The target was the addiction module toxin RelE from Actinomycetota, possibly a single domain of it.

Target sequence: MSGHFVVGFLNRDVEKEYQKLDGSQRRLVRIAVAKLKTRADEIGTPLHGELAGCKKIKWRNAGLRMVFGIREDGTVEIAEIVAIGRRDRSEVYKTAAERLSKRPAMVEYDGALR

Starting minibinder: MIEFDDLSEEELRELFRVFGLSEKNQDEMLRLYREAKKTGKPPPVNFSKKNNEGVKNPEEFYLFFMSLFQ

This is the structural model for those sequences.
């Protein structure tokens, strides 16, 4: 069995993106969150370039993407959601990159400074 | 970081429905959920065999349900 991950939103802007989803899309995210709590290191597709160290989950039929990163805070592993969107994939990734660049302090997502 | 709020019982029933649980099994899973939250003890590991009849992905449902008590 994989470890335990605390799962949450990077900030209030990401939380607002979640709250704007319709009910069926919010349910998809909650199922994914449940998986992330024990399997964040096993699921999602790695991203590259500006988003190296981040991963995505894509729901093709719902037109939905979620970007997250795994970091440590002391002995706790965290799966941190950076962006959620229904729009063009490039807009979701651009938003994620902008949020990470504006962080007050850098963190490591899977060994990549963000 | 902002953590997710706990699911309401209404939201939980909706998710049980997505997994394919009958109304009877939704009621039983809610009963197990309430008992585990009240006692602070996880539900019994064998709870799911009867309650998983007709579920589209029983392993995925089990992992989802157990994640509620992490």
């Amino acid at each position: 069995m994989s470890g335990h991950f605390v799962v949450g939103f990077l900030n209030r802007d990401v939380e607002k993106e979640y709250q704007k989803l319709d009910g069926s899309q919010r349910r998809l995210v909650r199922i994914a969150v449940a998986k992330l709590k024990t399997r964040a290191d096993e699921i999602g597709t790695p991203l590259h370039g500006e988003l190296a160290g981040c991963k995505k989950i894509k729901w093709r039929n719902a037109g939905l993407r979620m970007v997250f990163g795994i970091r440590e805070d002391g002995t706790v592993e965290i799966a941190e959601i950076v962006a959620i969107g229904r729009r063009d994939r490039s807009e979701v990734y651009k938003t994620a990159a902008e949020r990470l660049s504006k962080r007050p302090a850098m963190v490591e997502y899977d060994g990549a400074l963000r | 970081m902002i953590e997710f709020d706990d699911l309401s019982e209404e939201e939980l029933r909706e998710l049980f429905r997505v997994f394919g649980l009958s109304e009877k099994n939704q009621d039983e899973m809610l009963r197990l959920y309430r008992e585990a939250k009240k006692t602070g003890k996880p539900p019994p590991v064998n709870f799911s065999k009867k309650n998983n009849e007709g579920v589209k992905n029983p392993e995925e449902f089990y992992l989802f349900f157990m994640s509620l008590f992490q």

Every structure and binding outcome described here was computed, not measured.

The first design changed binder leucine 15 to glutamine, in helix 1, where the leucine lay against target Arg27 and Ile31. The modelled interface deteriorated sharply, and the starting sequence remained the current lead. No reliable binding pose emerged, probably because a polar amide was a poor partner for Ile31.

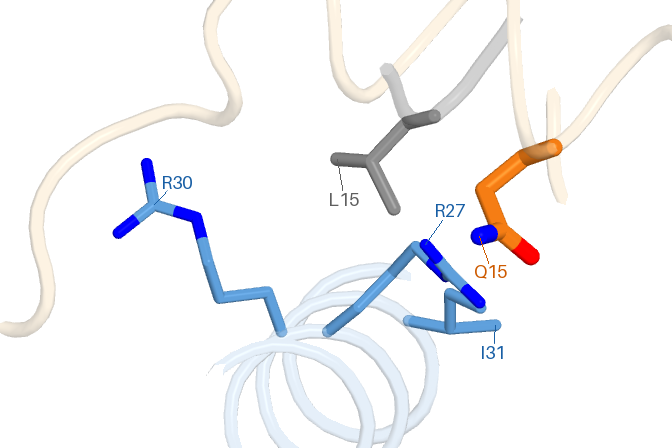
Leucine 15 to glutamine, with the old side chain gray, the new one orange, and target Arg27, Arg30 and Ile31 blue. Throughout, dashed lines are the polar contacts of just the one model drawn; the description keeps to bonds found in a majority of the models.

In the binder's N-terminal loop, phenylalanine 4 to leucine replaced a ring that touched target Val7, Gly8, Phe9, Tyr18, Val29, Arg30, Val33 and Ile81. This design ranked higher and became the current lead. Leu4 reached only Gly8, Phe9, Arg30 and Val33, and binder Ile2 stopped packing against Phe9. The lost contacts did not explain the gain, although a smaller hydrophobic group may have fitted more easily.

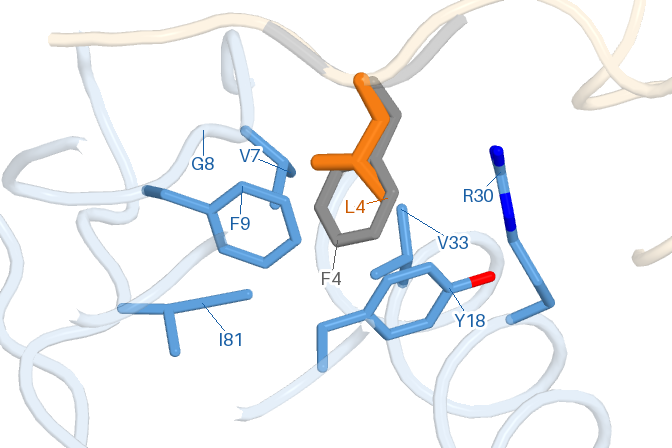
Phenylalanine 4 to leucine, among target Phe9, Tyr18, Arg30, Val33 and Ile81.

The reversal, leucine 4 to phenylalanine, was paired with valine 18 to proline. Binder Leu4 had contacted target Gly8, Phe9, Arg30 and Val33, while Val18 grazed target Arg27 and Ile31. The pair was predicted to be highly damaging. The binder could not be placed with confidence. Since Phe4 had supported an interface at the start, proline plausibly added to the harm by disrupting helix 1.

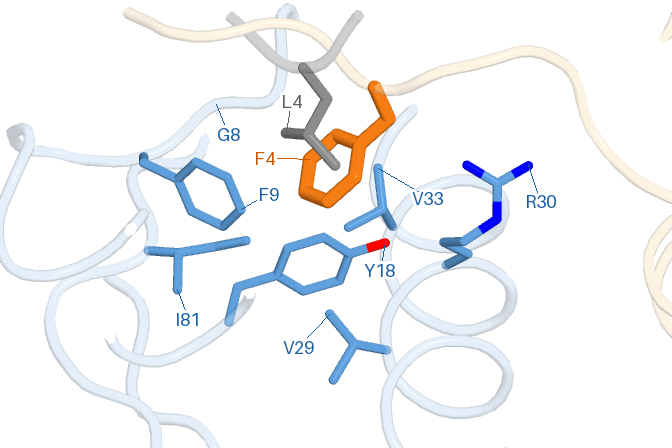
Leucine 4 to phenylalanine, with target Phe9, Tyr18, Val29 and Val33.

Another design combined phenylalanine 19 to methionine with glutamine 70 to glutamate. Binder Phe19 had covered target Ile31, and the terminal Gln70 had met target His4 and Lys37. It ranked far below the current lead. No dependable pose was found, and the loss of the ring could not be separated from the added charge.

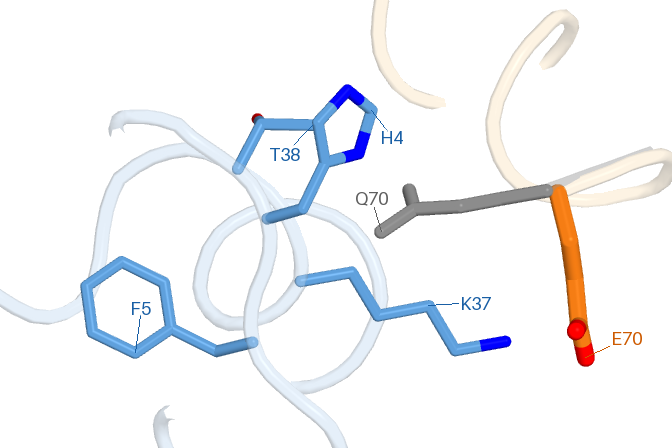
Glutamine 70 to glutamate, near target His4, Phe5, Lys37 and Thr38.

Isoleucine 2 to histidine accompanied leucine 7 to aspartate. Binder Ile2 had touched target Asn11 and Arg12 and shared a backbone hydrogen bond with target Phe9; binder Leu7 had rested on target Arg30. Together the swaps were predicted to be very harmful. The pose became uncertain, perhaps because the loop lost nonpolar surface at both positions.

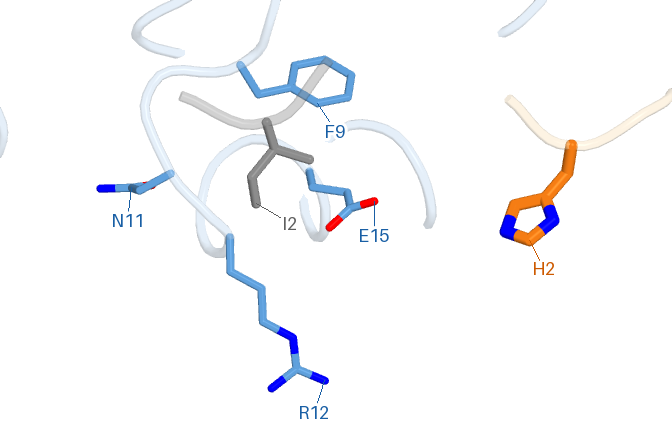
Isoleucine 2 to histidine, laid onto the earlier pose beside target Phe9, Asn11, Arg12 and Glu15.

Glutamate 3 to glutamine was made together with aspartate 5 to glutamate. Binder Glu3 had only brushed target Val6, Val7 and Gly8, and the backbone of binder Asp5 had hydrogen-bonded to target Arg30. The modelled interface improved, and both swaps joined Leu4 in the current lead. Gln3 just reached Val6, while Glu5 kept the hydrogen bond but approached the similarly charged target Glu15. These contacts offered no clear explanation, and neither swap could be credited alone.

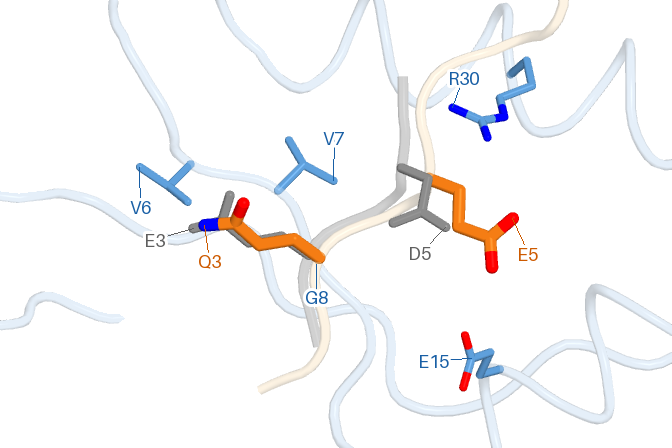
Glutamate 3 to glutamine and aspartate 5 to glutamate, with target Val6, Glu15 and Arg30.

In binder helix 4, leucine 63 to phenylalanine came with phenylalanine 64 to leucine. Leu63 had marginal contact with target Met1 and Arg39, and Phe64 lay over target Ala34. The design ranked much lower than the current lead. Phe63 skimmed target Ala34 and Thr38, Leu64 still met Ala34, and binder Glu14 gained a salt bridge to target Arg27. Moving the ring may have disturbed packing within the binder, but the contacts did not establish a cause.

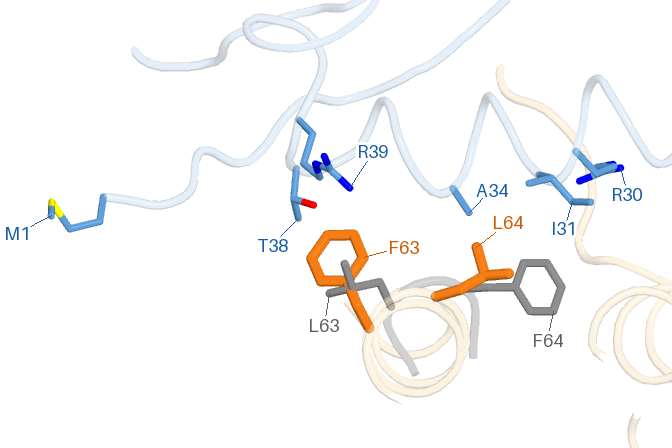
Leucine 63 to phenylalanine and phenylalanine 64 to leucine, with target Ala34, Thr38 and Arg39.

The single swap of leucine 7 to tyrosine altered a binder side chain that leaned on target Arg30. It was predicted to be severely damaging. Yet Tyr7 packed against target Arg30 and Ala34 and hydrogen-bonded to their backbones, and binder Glu11 and Glu14 gained salt bridges. Binder Ser67 lost its backbone hydrogen bond to target Lys37, so the larger ring may have shifted the binder, although this hardly accounted for so large a decline.

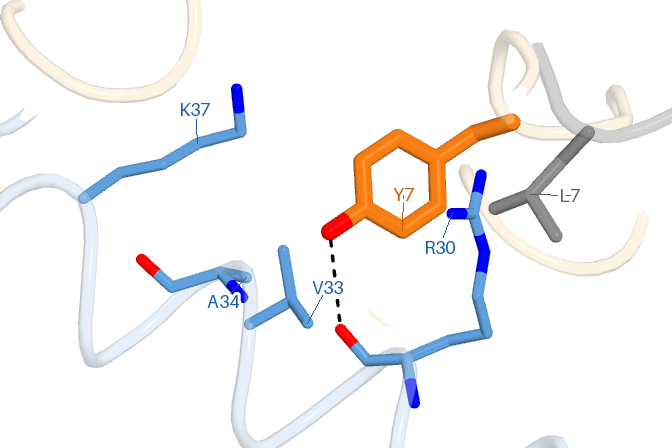
Leucine 7 to tyrosine, beside target Arg30, Val33, Ala34 and Lys37.

Binder phenylalanine 64 to valine changed the residue over target Ala34 on its own. The modelled interface deteriorated greatly. Val64 kept that contact, but binder Leu15 lost target Arg27 as new contacts formed elsewhere. As with the design carrying Leu64, the result suggested that the small alanine was best covered by a broad ring; valine also tends to suit helices poorly.

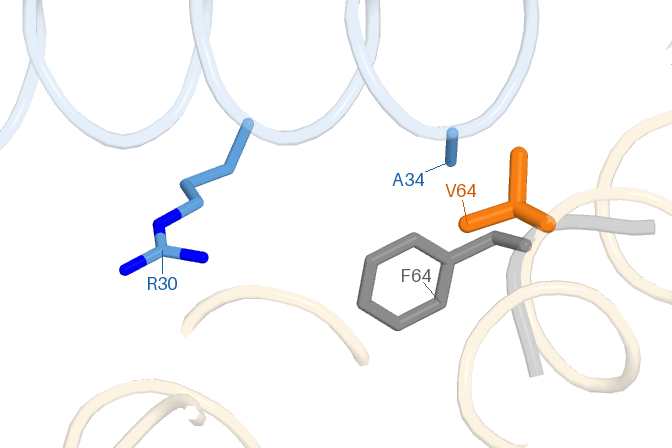
Phenylalanine 64 to valine, with target Arg30 and Ala34.

Methionine 1 to tryptophan was combined with phenylalanine 19 to tryptophan. Binder Met1 had lain against target Gly8 and Ile78, and Phe19 against target Ile31. This design fell far below the current lead. Trp1 added target Val7, Glu80 and a backbone hydrogen bond with Leu10, and Trp19 added target Arg27, but binder Leu4 lost target Arg30. The extra bulk may have pushed the loop into a less favorable position.

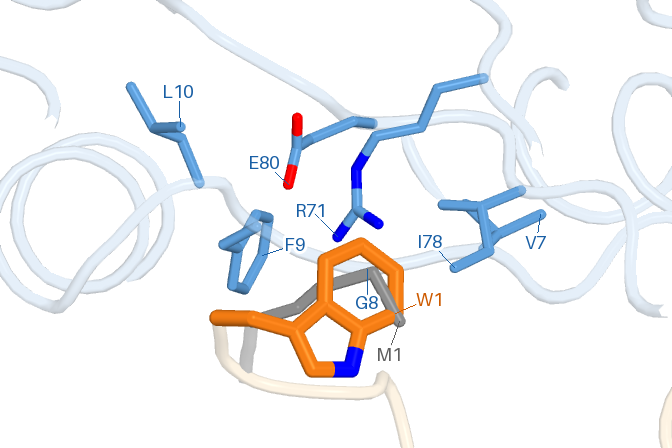
Methionine 1 to tryptophan, with target Val7, Gly8, Leu10, Ile78 and Glu80.

Methionine 1 to leucine was tried with aspartate 6 to tyrosine. Binder Met1 had touched target Gly8 and Ile78, whereas Asp6 scarcely reached target Arg30. The combination was predicted to be strongly harmful. It gave no trustworthy pose, and either the branched leucine or the exchange of a small acid for a ring could have been responsible.

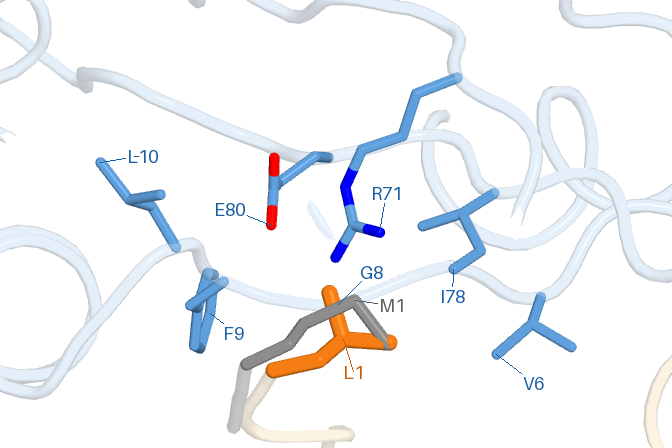
Methionine 1 to leucine, near target Gly8, Leu10 and Ile78.

Binder leucine 4 to aspartate changed the side chain seated among target Gly8, Phe9, Arg30 and Val33. A steep deterioration of the modelled interface followed. The binder had no convincing placement, probably because burying a carboxylate in this largely nonpolar site was costly, even with Arg30 nearby.

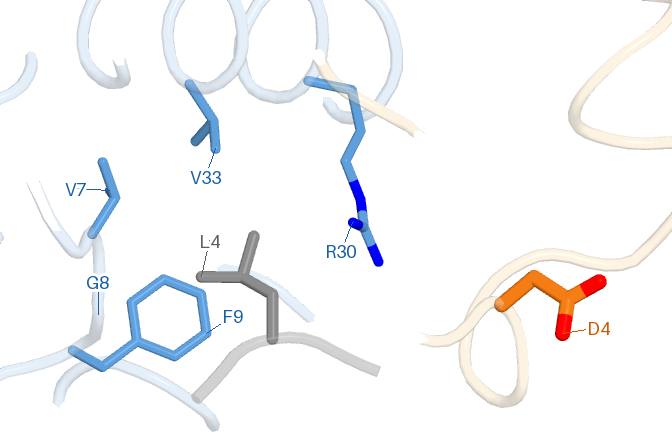
Leucine 4 to aspartate, laid onto the earlier pose among target Gly8, Phe9, Arg30 and Val33.

At the same site, leucine 4 to tryptophan was paired with serine 67 to tyrosine. Binder Ser67 had touched target Ala34 and hydrogen-bonded through its backbone to target Lys37. The design ranked far lower. Its pose was unreliable, and crowding by either large ring was plausible, consistent with the earlier preference for leucine over phenylalanine at position 4.

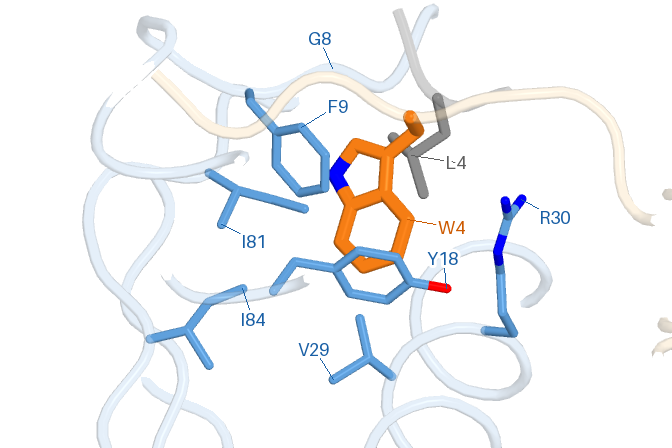
Leucine 4 to tryptophan, laid onto the earlier pose among target Phe9, Tyr18, Val29 and Ile81.

Isoleucine 2 to tyrosine and glutamine 70 to alanine altered both ends of the binder, where Ile2 had engaged target Phe9, Asn11 and Arg12, and Gln70 had met target Lys37. The swaps were predicted to be very damaging. Tyr2 preserved the isoleucine's contacts, including the backbone hydrogen bond, while Ala70 made no lasting contact. Release of the C-terminus may have mattered, but a cost from tyrosine was not excluded.

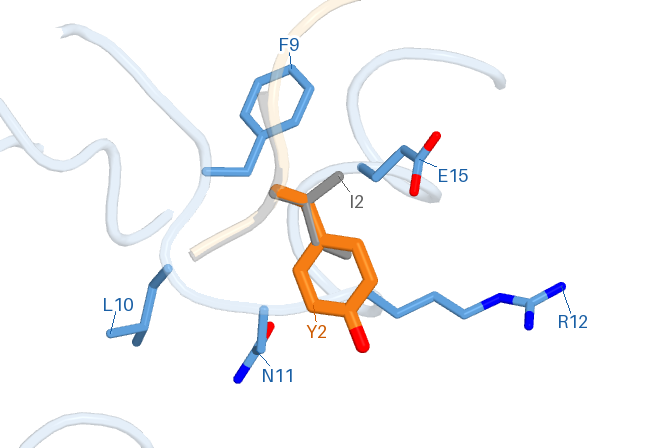
Isoleucine 2 to tyrosine, with target Phe9, Asn11 and Arg12.

Glutamate 5 to tyrosine replaced a binder residue that sat near target Glu15 and bonded through its backbone to target Arg30. It ranked lower than the current lead, though less drastically than the preceding design. Tyr5 removed the pairing of like charges but only grazed Arg30. Both aspartate and glutamate had kept the hydrogen bond, suggesting that an acid helped hold the loop near the arginine.

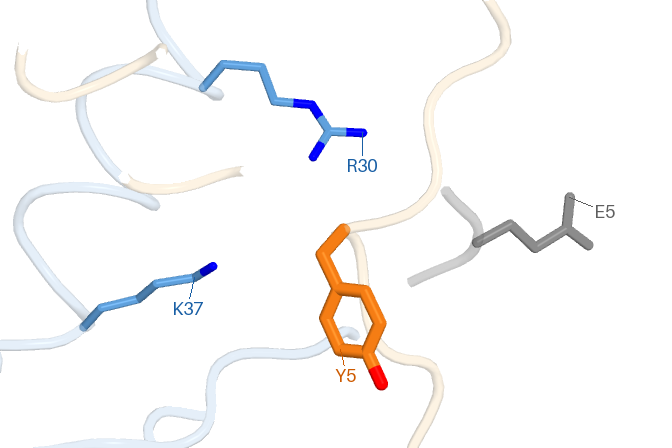
Glutamate 5 to tyrosine, with the old binder laid onto the new pose near target Arg30 and Lys37.

Aspartate 6 to glutamate lengthened a binder side chain at the fringe of target Arg30. The swap was predicted to be harmless, ranking about level with the current lead, and was not carried forward. Glu6 remained just as peripheral and kept the charge, which probably explained the tolerance.

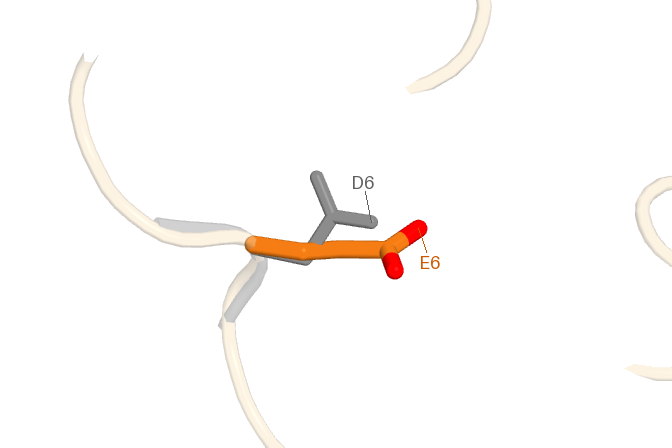
Aspartate 6 to glutamate, with no target residue close enough to be drawn.

Phenylalanine 19 to histidine exchanged the binder ring that covered target Ile31. The modelled interface deteriorated severely. No reliable pose remained, suggesting that a smaller, more polar ring could not replace this hydrophobic contact.

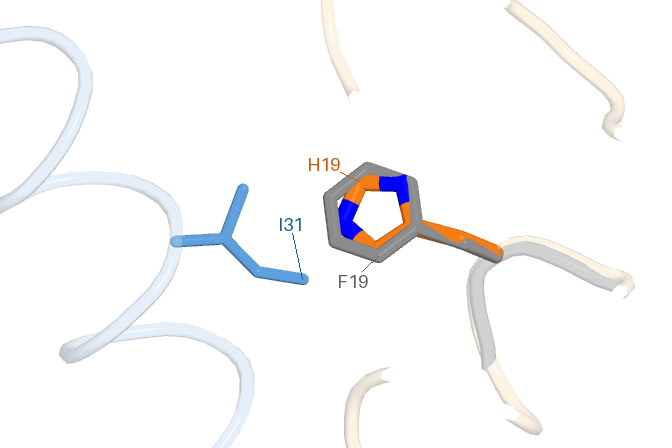
Phenylalanine 19 to histidine, laid onto the earlier pose beside target Ile31.

The best design overall carried Gln3, Leu4 and Glu5, ranked far above the start and had a confidently predicted interface.

Final sequence: MIQLEDLSEEELRELFRVFGLSEKNQDEMLRLYREAKKTGKPPPVNFSKKNNEGVKNPEEFYLFFMSLFQ

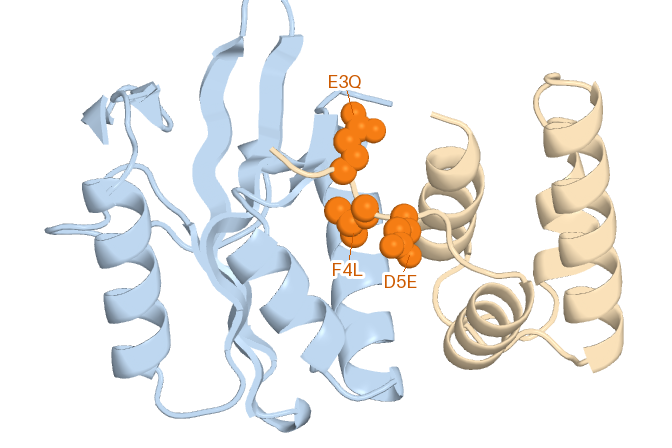
The final complex, with the target pale blue, the binder pale orange and the side chains that differ from the start as orange spheres.

The predictions favored a binder whose N-terminal loop followed the target strand at Gly8 and Phe9, with Met1 against target Ile78 and Ile2 pairing backbones with Phe9. Binder position 4 did best with a medium-sized hydrophobic side chain, leucine, and position 5 with an acidic residue whose backbone bonded to target Arg30. Along the target helix, the preferred binder side chains were nonpolar: Leu7 on Arg30, Leu15 and Phe19 on Ile31, and Phe64 on Ala34. Binder Ser67 and Gln70 met target Lys37, and binder Glu60 formed a salt bridge with target Lys35, although their separate contributions were untested.

The predictions disfavored a charge as in Asp4, polar replacements at positions 15 and 19, tyrosine at 5 or 7, and a small side chain at 64, while the peripheral position 6 accepted either acid. Added contacts were a poor guide, since every design that introduced a larger aromatic residue ranked lower.